Target, a pyridoxamine 5'-phosphate oxidase N-terminal domain-containing protein from Actinoplanes regularis: MSVPAEITASKQINLTTYRKDGTPVPTPVWHVVQGNTLTTVSGADAWKVKRIRNNPQVEVTACDIRGKVAPGARSVRGTAVLLPLTETENARRLMESRYVSARIGGWFTRVFHIKRPAAVGIVITL

Starting minibinder, 86 residues: SREEWEREKPILEREIPIVKRLMTLLERIYRRAVAEIERRYGAETPIGIALVNLAKAIFERFYMMLQEILHNLPSAIADSAVELNQ

Backbone model:
């Protein structure tokens, strides 16, 4: 299934992951579409990463920066894979090449000497 | 565990309003910055557009960071509470 145009056009998606009891938890993330996959990067200790380790089934929906979904927006099922370290670095560079906001994060941590938390790349196949 | 839930529930009730207040403050700072850029340089000039885009990128970076914090607090507490009830 190809990625719906509304997801490709949106900077953010709600990435819905599932608790052990099946409860859905939507969280807004930046993403980049490549073919039928979506790439994003998250903190390695984020609860969404722990949920994906337990259940790789996810849903994605286009949203705004607040996570609000437009009426009629489609949710699409997908499977999430957590990337190893070297592929996570490729995902980080992809995000920075696409978004000025991501580059600002890197600049901010270098200028203020902030230790960057460990990250993990997430690839979602729809 | 039940003990982890009982320790973290009062912390969560404190941290959620603080994070939401910071997000609101950040939105106000962003809107004021855009208004001042447009007043000083013009909304349709190349320099005005570039500076608004820069302000927007800075806002988006910090807003998404606060979103990540906000969504990790409830999820951590909720996941622990589910384990306690089993």
């Amino acid at each position: 299934m190809s990625v719906p145009a509304e997801i490709t056009a949106s900077k953010q998606i709600n990435l819905t992951t599932y608790r052990k009891d099946g409860t859905p938890v939507p969280t807004p993330v930046w993403h980049v579409v490549q073919g039928n996959t979506l790439t994003t990067v998250s903190g390695a200790d984020a609860w969404k990463v722990k949920r994906i380790r337990n259940n790789p089934q996810v849903e994605v929906t286009a949203c705004d920066i607040r996570g609000k979904v437009a009426p009629g927006a489609r949710s699409v099922r997908g499977t999430a894979v957590l990337l190893p370290l070297t592929e996570t670095e490729n995902a980080r560079r992809l995000m920075e090449s696409r978004y000025v906001s991501a580059r600002i994060g890197g600049w901010f941590t270098r200028v203020f000497h902030i230790k960057r938390p460990a990250a993990v790349g997430i690839v979602i196949t729809l | 565990s039940r003990e982890e839930w009982e320790r973290e529930k009062p912390i969560l009730e404190r941290e959620i309003p603080i994070v939401k207040r910071l997000m609101t403050l950040l939105e106000r700072i962003y809107r004021r910055a855009v208004a001042e850029i447009e007043r000083r340089y013009g909304a349709e000039t190349p320099i005005g557009i570039a500076l608004v885009n820069l302000a927007k990128a800075i806002f988006e970076r910090f807003y998404m960071m606060l979103q990540e914090i906000l969504h990790n607090l409830p999820s951590a507490i909720a996941d622990s509470a589910v384990e306690l009830n089993q």

The binder lays its second helix across the target's strands and neighboring helices. In the middle, binder Met64 rests on a largely nonpolar patch that includes target Pro28, Val29, Trp30 and Ile65. Farther along, binder Asn72, Ser75, Ala76 and Asp79 gather around target Trp47. Positively charged target residues, among them Lys11, Arg19, Arg51 and Arg66, border the site. Every structure and outcome here comes from computer prediction, with nothing measured at the bench.

Each round makes one or more swaps in the parent, the best design so far. Round 1, Asn72Thr + Asp79Glu, underperforms in silico. In the parent, binder Asn72 hydrogen-bonds with the backbone of target Trp47, and binder Asp79 forms a salt bridge with target Arg19. Threonine is shorter and branched, while glutamate holds its charge farther out. Either could spoil the fit, but the variant's placement is too uncertain to tell.

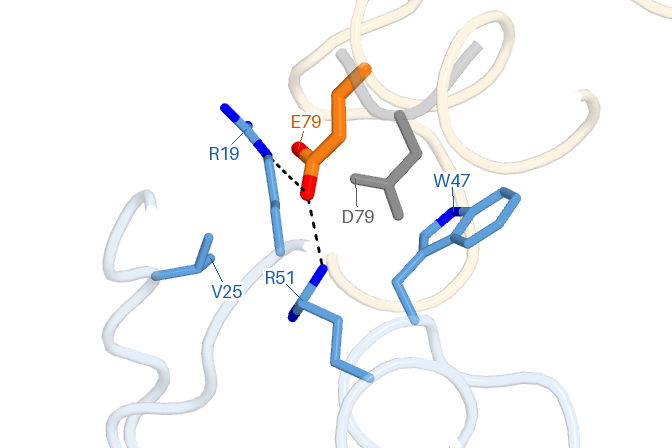
Asp79Glu near target Arg19, Trp47 and Arg51, with the old side chain gray, the new one orange and the target's residues blue. In every panel, a dashed line is a polar contact in that particular model; the text follows the consensus of the predictions, so the two can differ.

Tyr63Ile, in round 2, also falls short of the parent. Binder Tyr63 lies against target Ile65 and Arg66, and a flat ring may cover that loop better than a compact, branched side chain can. No dependable complex emerges to check the idea against.

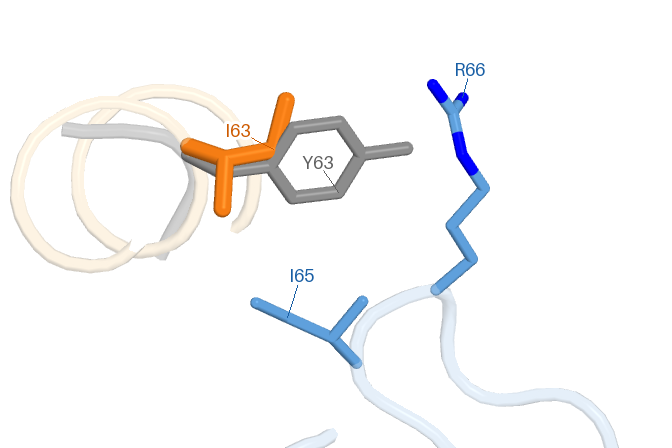
Tyr63Ile beside target Ile65 and Arg66.

Round 3 combines Phe59Ile + Ala78Val + Asp79Gln and underperforms by a wide margin. Binder Phe59 and Ala78 only graze the target, so the lost charge pairing between binder Asp79 and target Arg19 is the natural suspect. With three swaps and no reliable docking, it remains a suspicion.

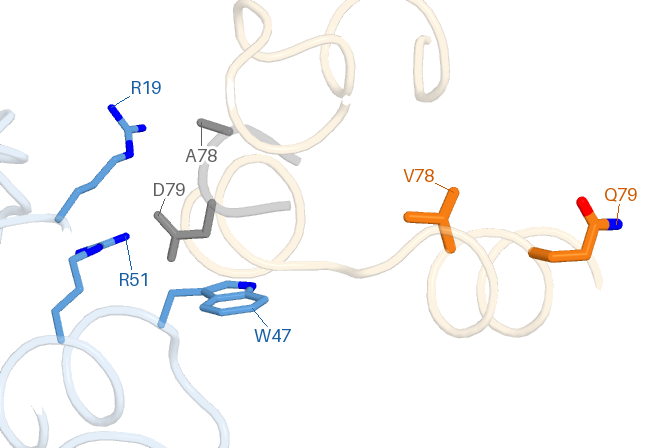
Asp79Gln and Ala78Val overlaid on the parent's pose, near target Arg19, Trp47 and Arg51.

In round 4, Pro17Val greatly outperforms the parent in silico and takes its place. Position 17, in the binder's first helix, has no lasting contact with the target before or after. Elsewhere, binder Glu60 moves from target Ile65 toward Trp30, and hydrogen bonds to target Ser101 disappear, which hardly explains a gain. Proline lacks the backbone NH that a helix uses for hydrogen bonding, so removing it may steady the binder's own fold.

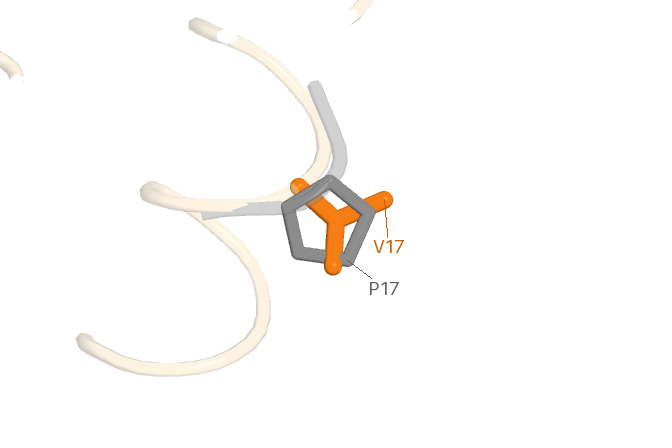
Pro17Val, with no target residue close enough to draw.

Ala78Gly underperforms heavily in round 5. Binder Ala78 just brushes target Arg19, and glycine gives up even that. Binder Glu68 also loses a hydrogen bond to target Ser42, and binder Val82 leaves target Asp21, although the bonds to target Ser101 return. Glycine may loosen this stretch of helix in this parent, but the contacts offer no firm explanation.

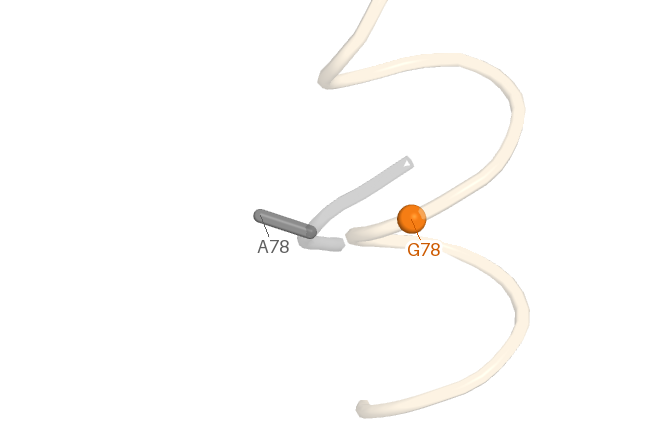
Ala78Gly, with the old binder overlaid on the new pose and no target residue near enough to draw.

Round 6 brings Ile58Ala + Ala78Met + Glu83Asp, and the design lands far below the parent. Binder position 58 still skims target Ile104. The methionine now leans on target Arg19, while binder Asp79 stops packing there. The shorter Asp83 loses the contacts that binder Glu83 made with target Lys20 and Trp47. Crowding and lost reach are both plausible causes.

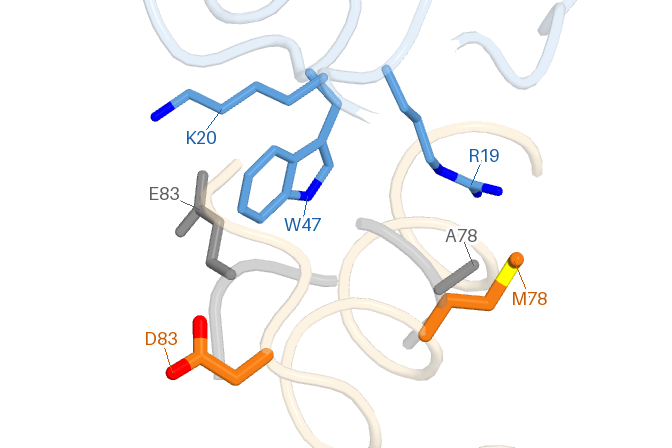
Ala78Met and Glu83Asp near target Arg19, Lys20 and Trp47.

With Ala76Phe, round 7 underperforms in silico. Binder Ala76 sits against target Trp47, yet the phenylalanine finds no stable contact at all. The binder shifts, and its Ser75 comes off that tryptophan too. The space seems to suit a methyl group better than a ring.

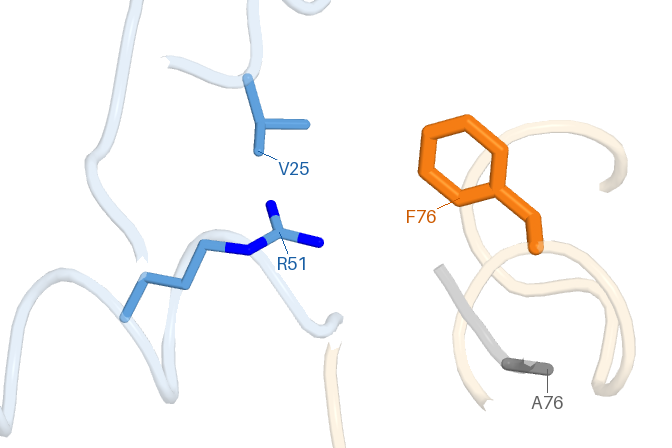
Ala76Phe near target Val25 and Arg51, with the old binder overlaid on the new pose.

Glu68Thr + Ala76Asp does much worse than the parent in round 8. Binder Glu68 hydrogen-bonds to target Ser42 and the backbone of Gly43, and pairs with target Lys48. Threonine has neither its reach nor its charge, while Asp76 would put a charge against the target's Trp47 ring. Both look costly, though the prediction settles on no trustworthy arrangement.

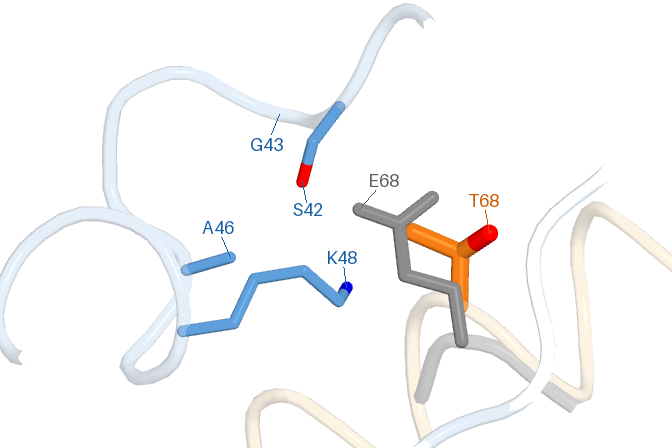
Glu68Thr overlaid on the parent's pose, near target Ser42, Gly43, Ala46 and Lys48.

Round 9, Glu60Lys + Asn72Glu + Gln86Lys, underperforms severely. Reversing the charge of binder Glu60 would turn its salt bridge with target Lys11 into repulsion. Glutamate cannot donate a side-chain hydrogen bond as binder Asn72 can, and the terminal Gln86, which grazes target Lys20, becomes a like charge. The variant cannot be placed with confidence, and the effects cannot be separated.

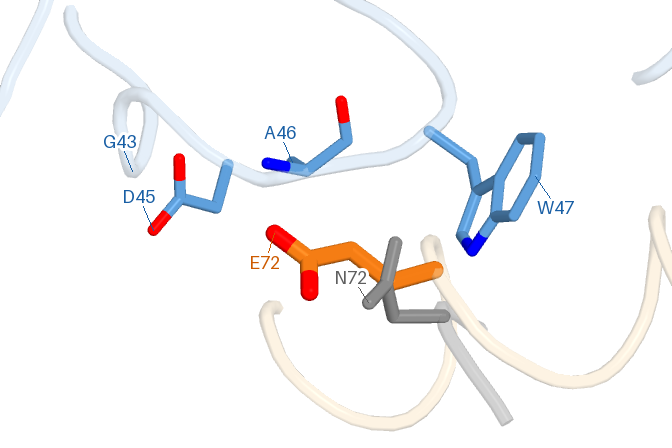
Asn72Glu overlaid on the parent's pose, near target Gly43, Asp45, Ala46 and Trp47.

Thr24Ala + Arg61Leu outperforms in round 10 and becomes the parent. Binder position 24 stays clear of the target. Binder Arg61 lay on target Ser101 and Gly105, and leucine keeps both while adding Ile104. Binder Ala57 also regains its backbone hydrogen bond to target Ser101. A nonpolar side chain plausibly suits this uncharged helix face, though Ala24 may help by favoring the binder's own helix.

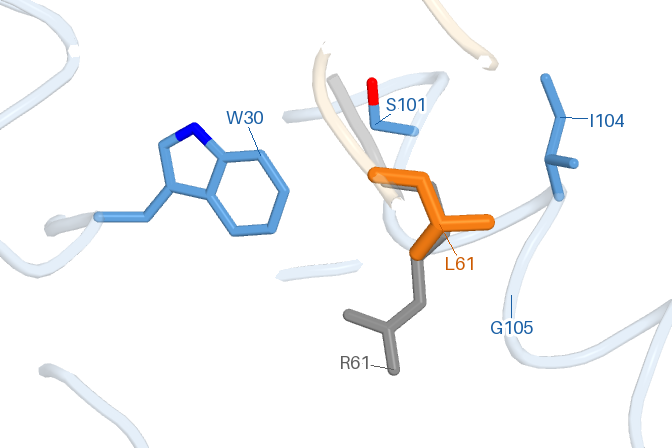
Arg61Leu among target Trp30, Ser101, Ile104 and Gly105.

In round 11, Met23Lys + Pro74Lys + Ala78Gly far outperforms the parent in silico, and all three swaps carry forward. Binder position 23 remains away from the target, while the new Lys74 and Gly78 only skirt target Arg19. Binder Met64 picks up target Pro28, and binder Glu68 loses its bond to target Ser42. These modest changes do not account for so large a gain. Removing another helical proline may be what matters, but that swap is never tested alone. Ala78Gly did badly by itself in an earlier parent, so it may be tolerated here without helping.

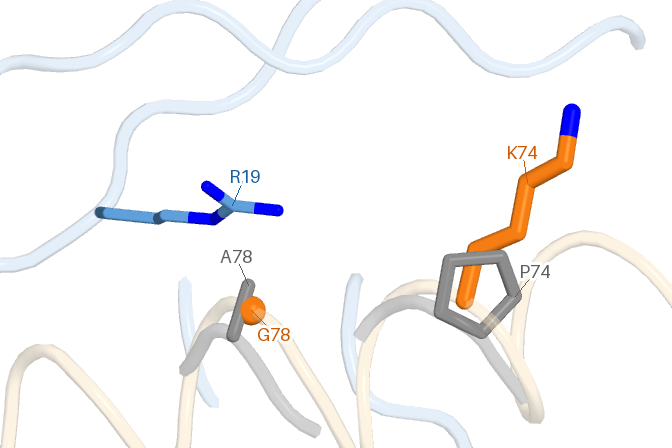
Ala78Gly and Pro74Lys near target Arg19.

Round 12 tries Leu54Phe + Met64Phe, which underperforms. Binder Phe54 makes fuller contact with target Ile104 than leucine did. But where binder Met64 spans target Gln12, Pro28, Val29, Trp30 and Ile65, phenylalanine keeps only Val29 and Trp30. Binder Gln67 leaves target Pro28, and binder Glu68 trades its bond to target Gly43 for a salt bridge with Lys48. A flexible methionine probably follows this uneven surface better than a rigid ring.

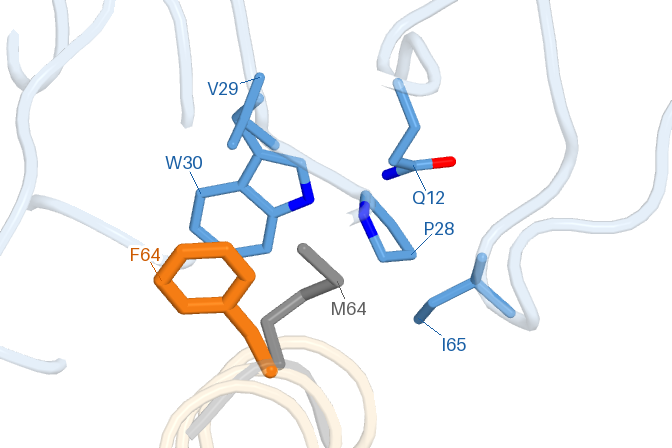
Met64Phe among target Gln12, Pro28, Val29, Trp30 and Ile65.

Asp79Gln, on its own in round 13, trails the parent. Binder Asp79 by now forms salt bridges with both target Arg19 and Arg51. Glutamine still rests on target Trp47 but loses both arginines, and binder Met64 and Val82 shed contacts too. Since the longer glutamate also appeared in a losing design, aspartate's short reach may matter along with its charge.

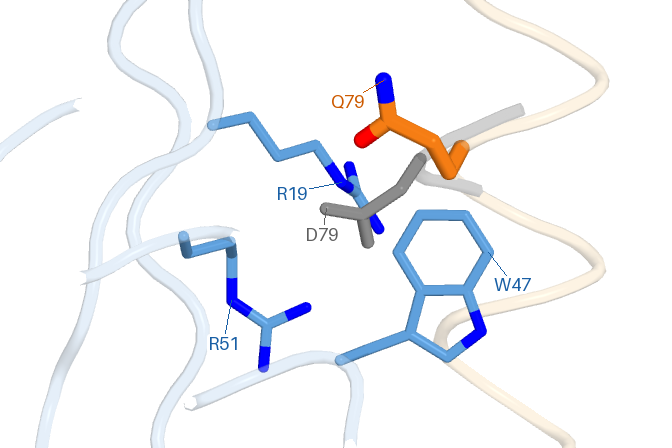
Asp79Gln near target Arg19, Trp47 and Arg51.

Leu61Ile + Ala76Leu underperforms sharply in round 14. Isoleucine, branched close to the backbone, keeps target Ser101 and Ile104 but misses Gly105. Binder Leu76 presses on target Trp47, which alanine only brushes in this parent, yet binder Asn72 stops packing on that ring and binder Ala57 leaves target Val100. Bulk at 76 may again be disruptive, though either swap could be responsible.

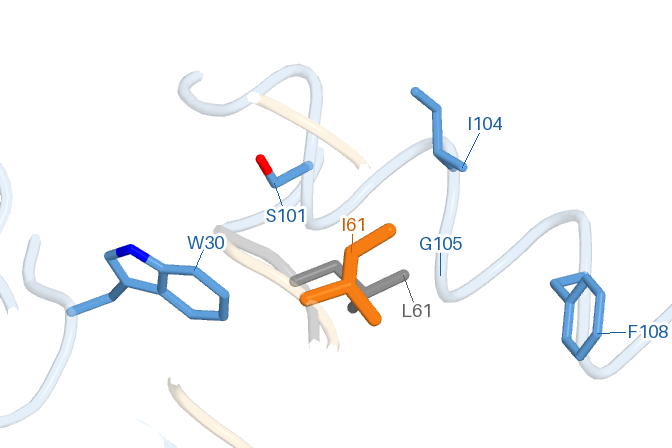
Leu61Ile among target Trp30, Ser101, Ile104, Gly105 and Phe108.

Round 15, Leu61Phe, comes out about level in silico, so leucine stays. The ring covers target Ser101 and Gly105 but gives up Ile104. Meanwhile, binder Ile58 closes onto target Ile104, and binder Phe62 onto target Phe108. The neighbors appear to make up the difference.

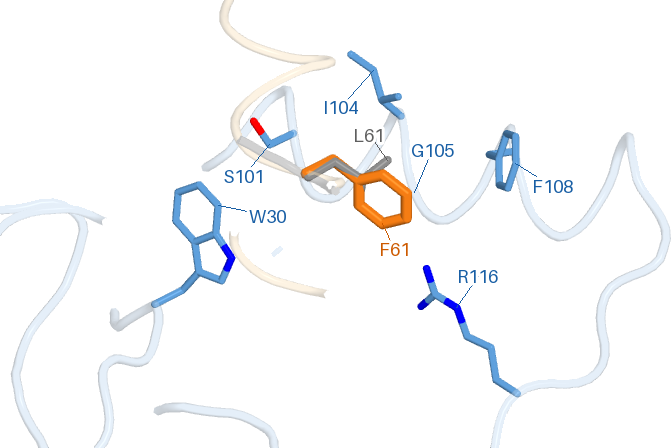
Leu61Phe among target Trp30, Ser101, Ile104, Gly105 and Phe108.

In round 16, Glu27Gln + Glu60Ile falls far behind the parent. Binder Glu27 loses its salt bridge with target Arg66, and binder Glu60 loses its own with target Lys11. The isoleucine nestles against target Trp30, Ile65 and Ser101, but binder Met64 slips off target Pro28. The added nonpolar contact apparently cannot repay these losses, and the share of each swap is unknown.

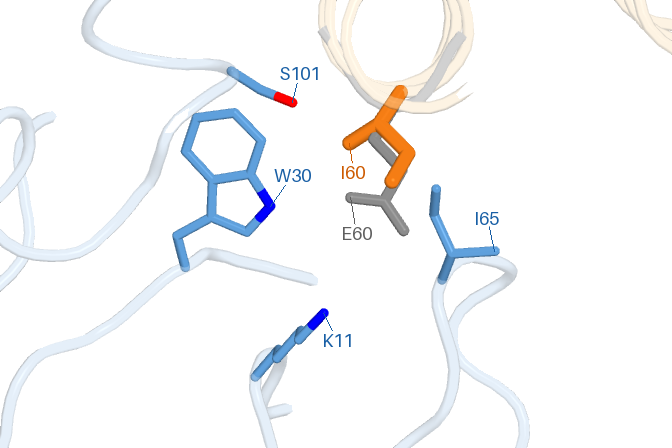
Glu60Ile near target Lys11, Trp30, Ile65 and Ser101.

Ile58Leu makes no real difference in round 17 and is not kept. Leucine packs against target Ile104, which binder Ile58 only grazes, but more contact at this edge brings no predicted benefit.

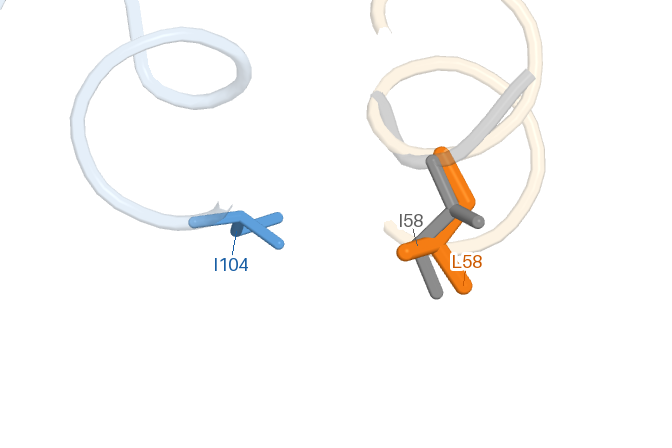
Ile58Leu beside target Ile104.

The best design overall is the one from round 11, carrying Pro17Val + Met23Lys + Thr24Ala + Arg61Leu + Pro74Lys + Ala78Gly. It far outperforms the start in silico, and its interface is confidently predicted.

Final sequence: SREEWEREKPILEREIVIVKRLKALLERIYRRAVAEIERRYGAETPIGIALVNLAKAIFELFYMMLQEILHNLKSAIGDSAVELNQ

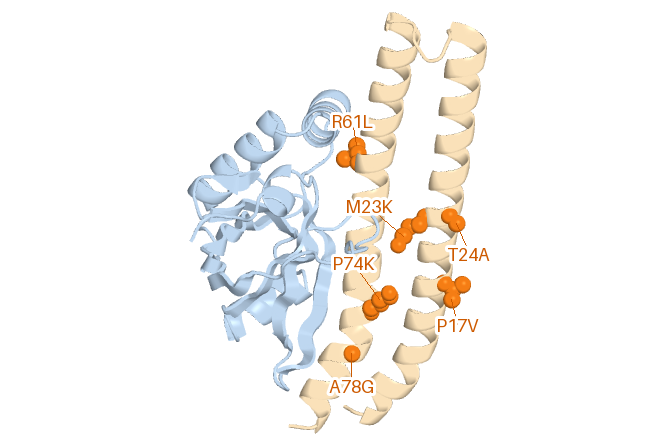
The whole final complex, with the target pale blue, the binder pale orange and the side chains that differ from the start as orange spheres.

For this target, the predictions favor a helix with a nonpolar center and acidic residues facing the positive rim. The center calls for flexible binder Met64 on the target patch around Trp30, aromatic Tyr63 against target Ile65 and Arg66, and leucine or phenylalanine at 61 over target Ser101 and Gly105. Around target Trp47, the favored binder residues are a hydrogen-bonding Asn72 and a small Ala76. Among the acids, binder Asp79, paired with target Arg19 and Arg51, has the most direct support. Binder Glu27, Glu60 and Glu68, facing target Arg66, Lys11 and Gly43, also look worth keeping, though each was changed only alongside other swaps.

The predictions disfavor removing or reversing those charges, enlarging position 76 and putting a rigid ring at 64, and extra packing alone is no guarantee of improvement. They also appear to favor helices without internal prolines: both of the largest computed gains come in rounds that remove one, at positions with little or no target contact.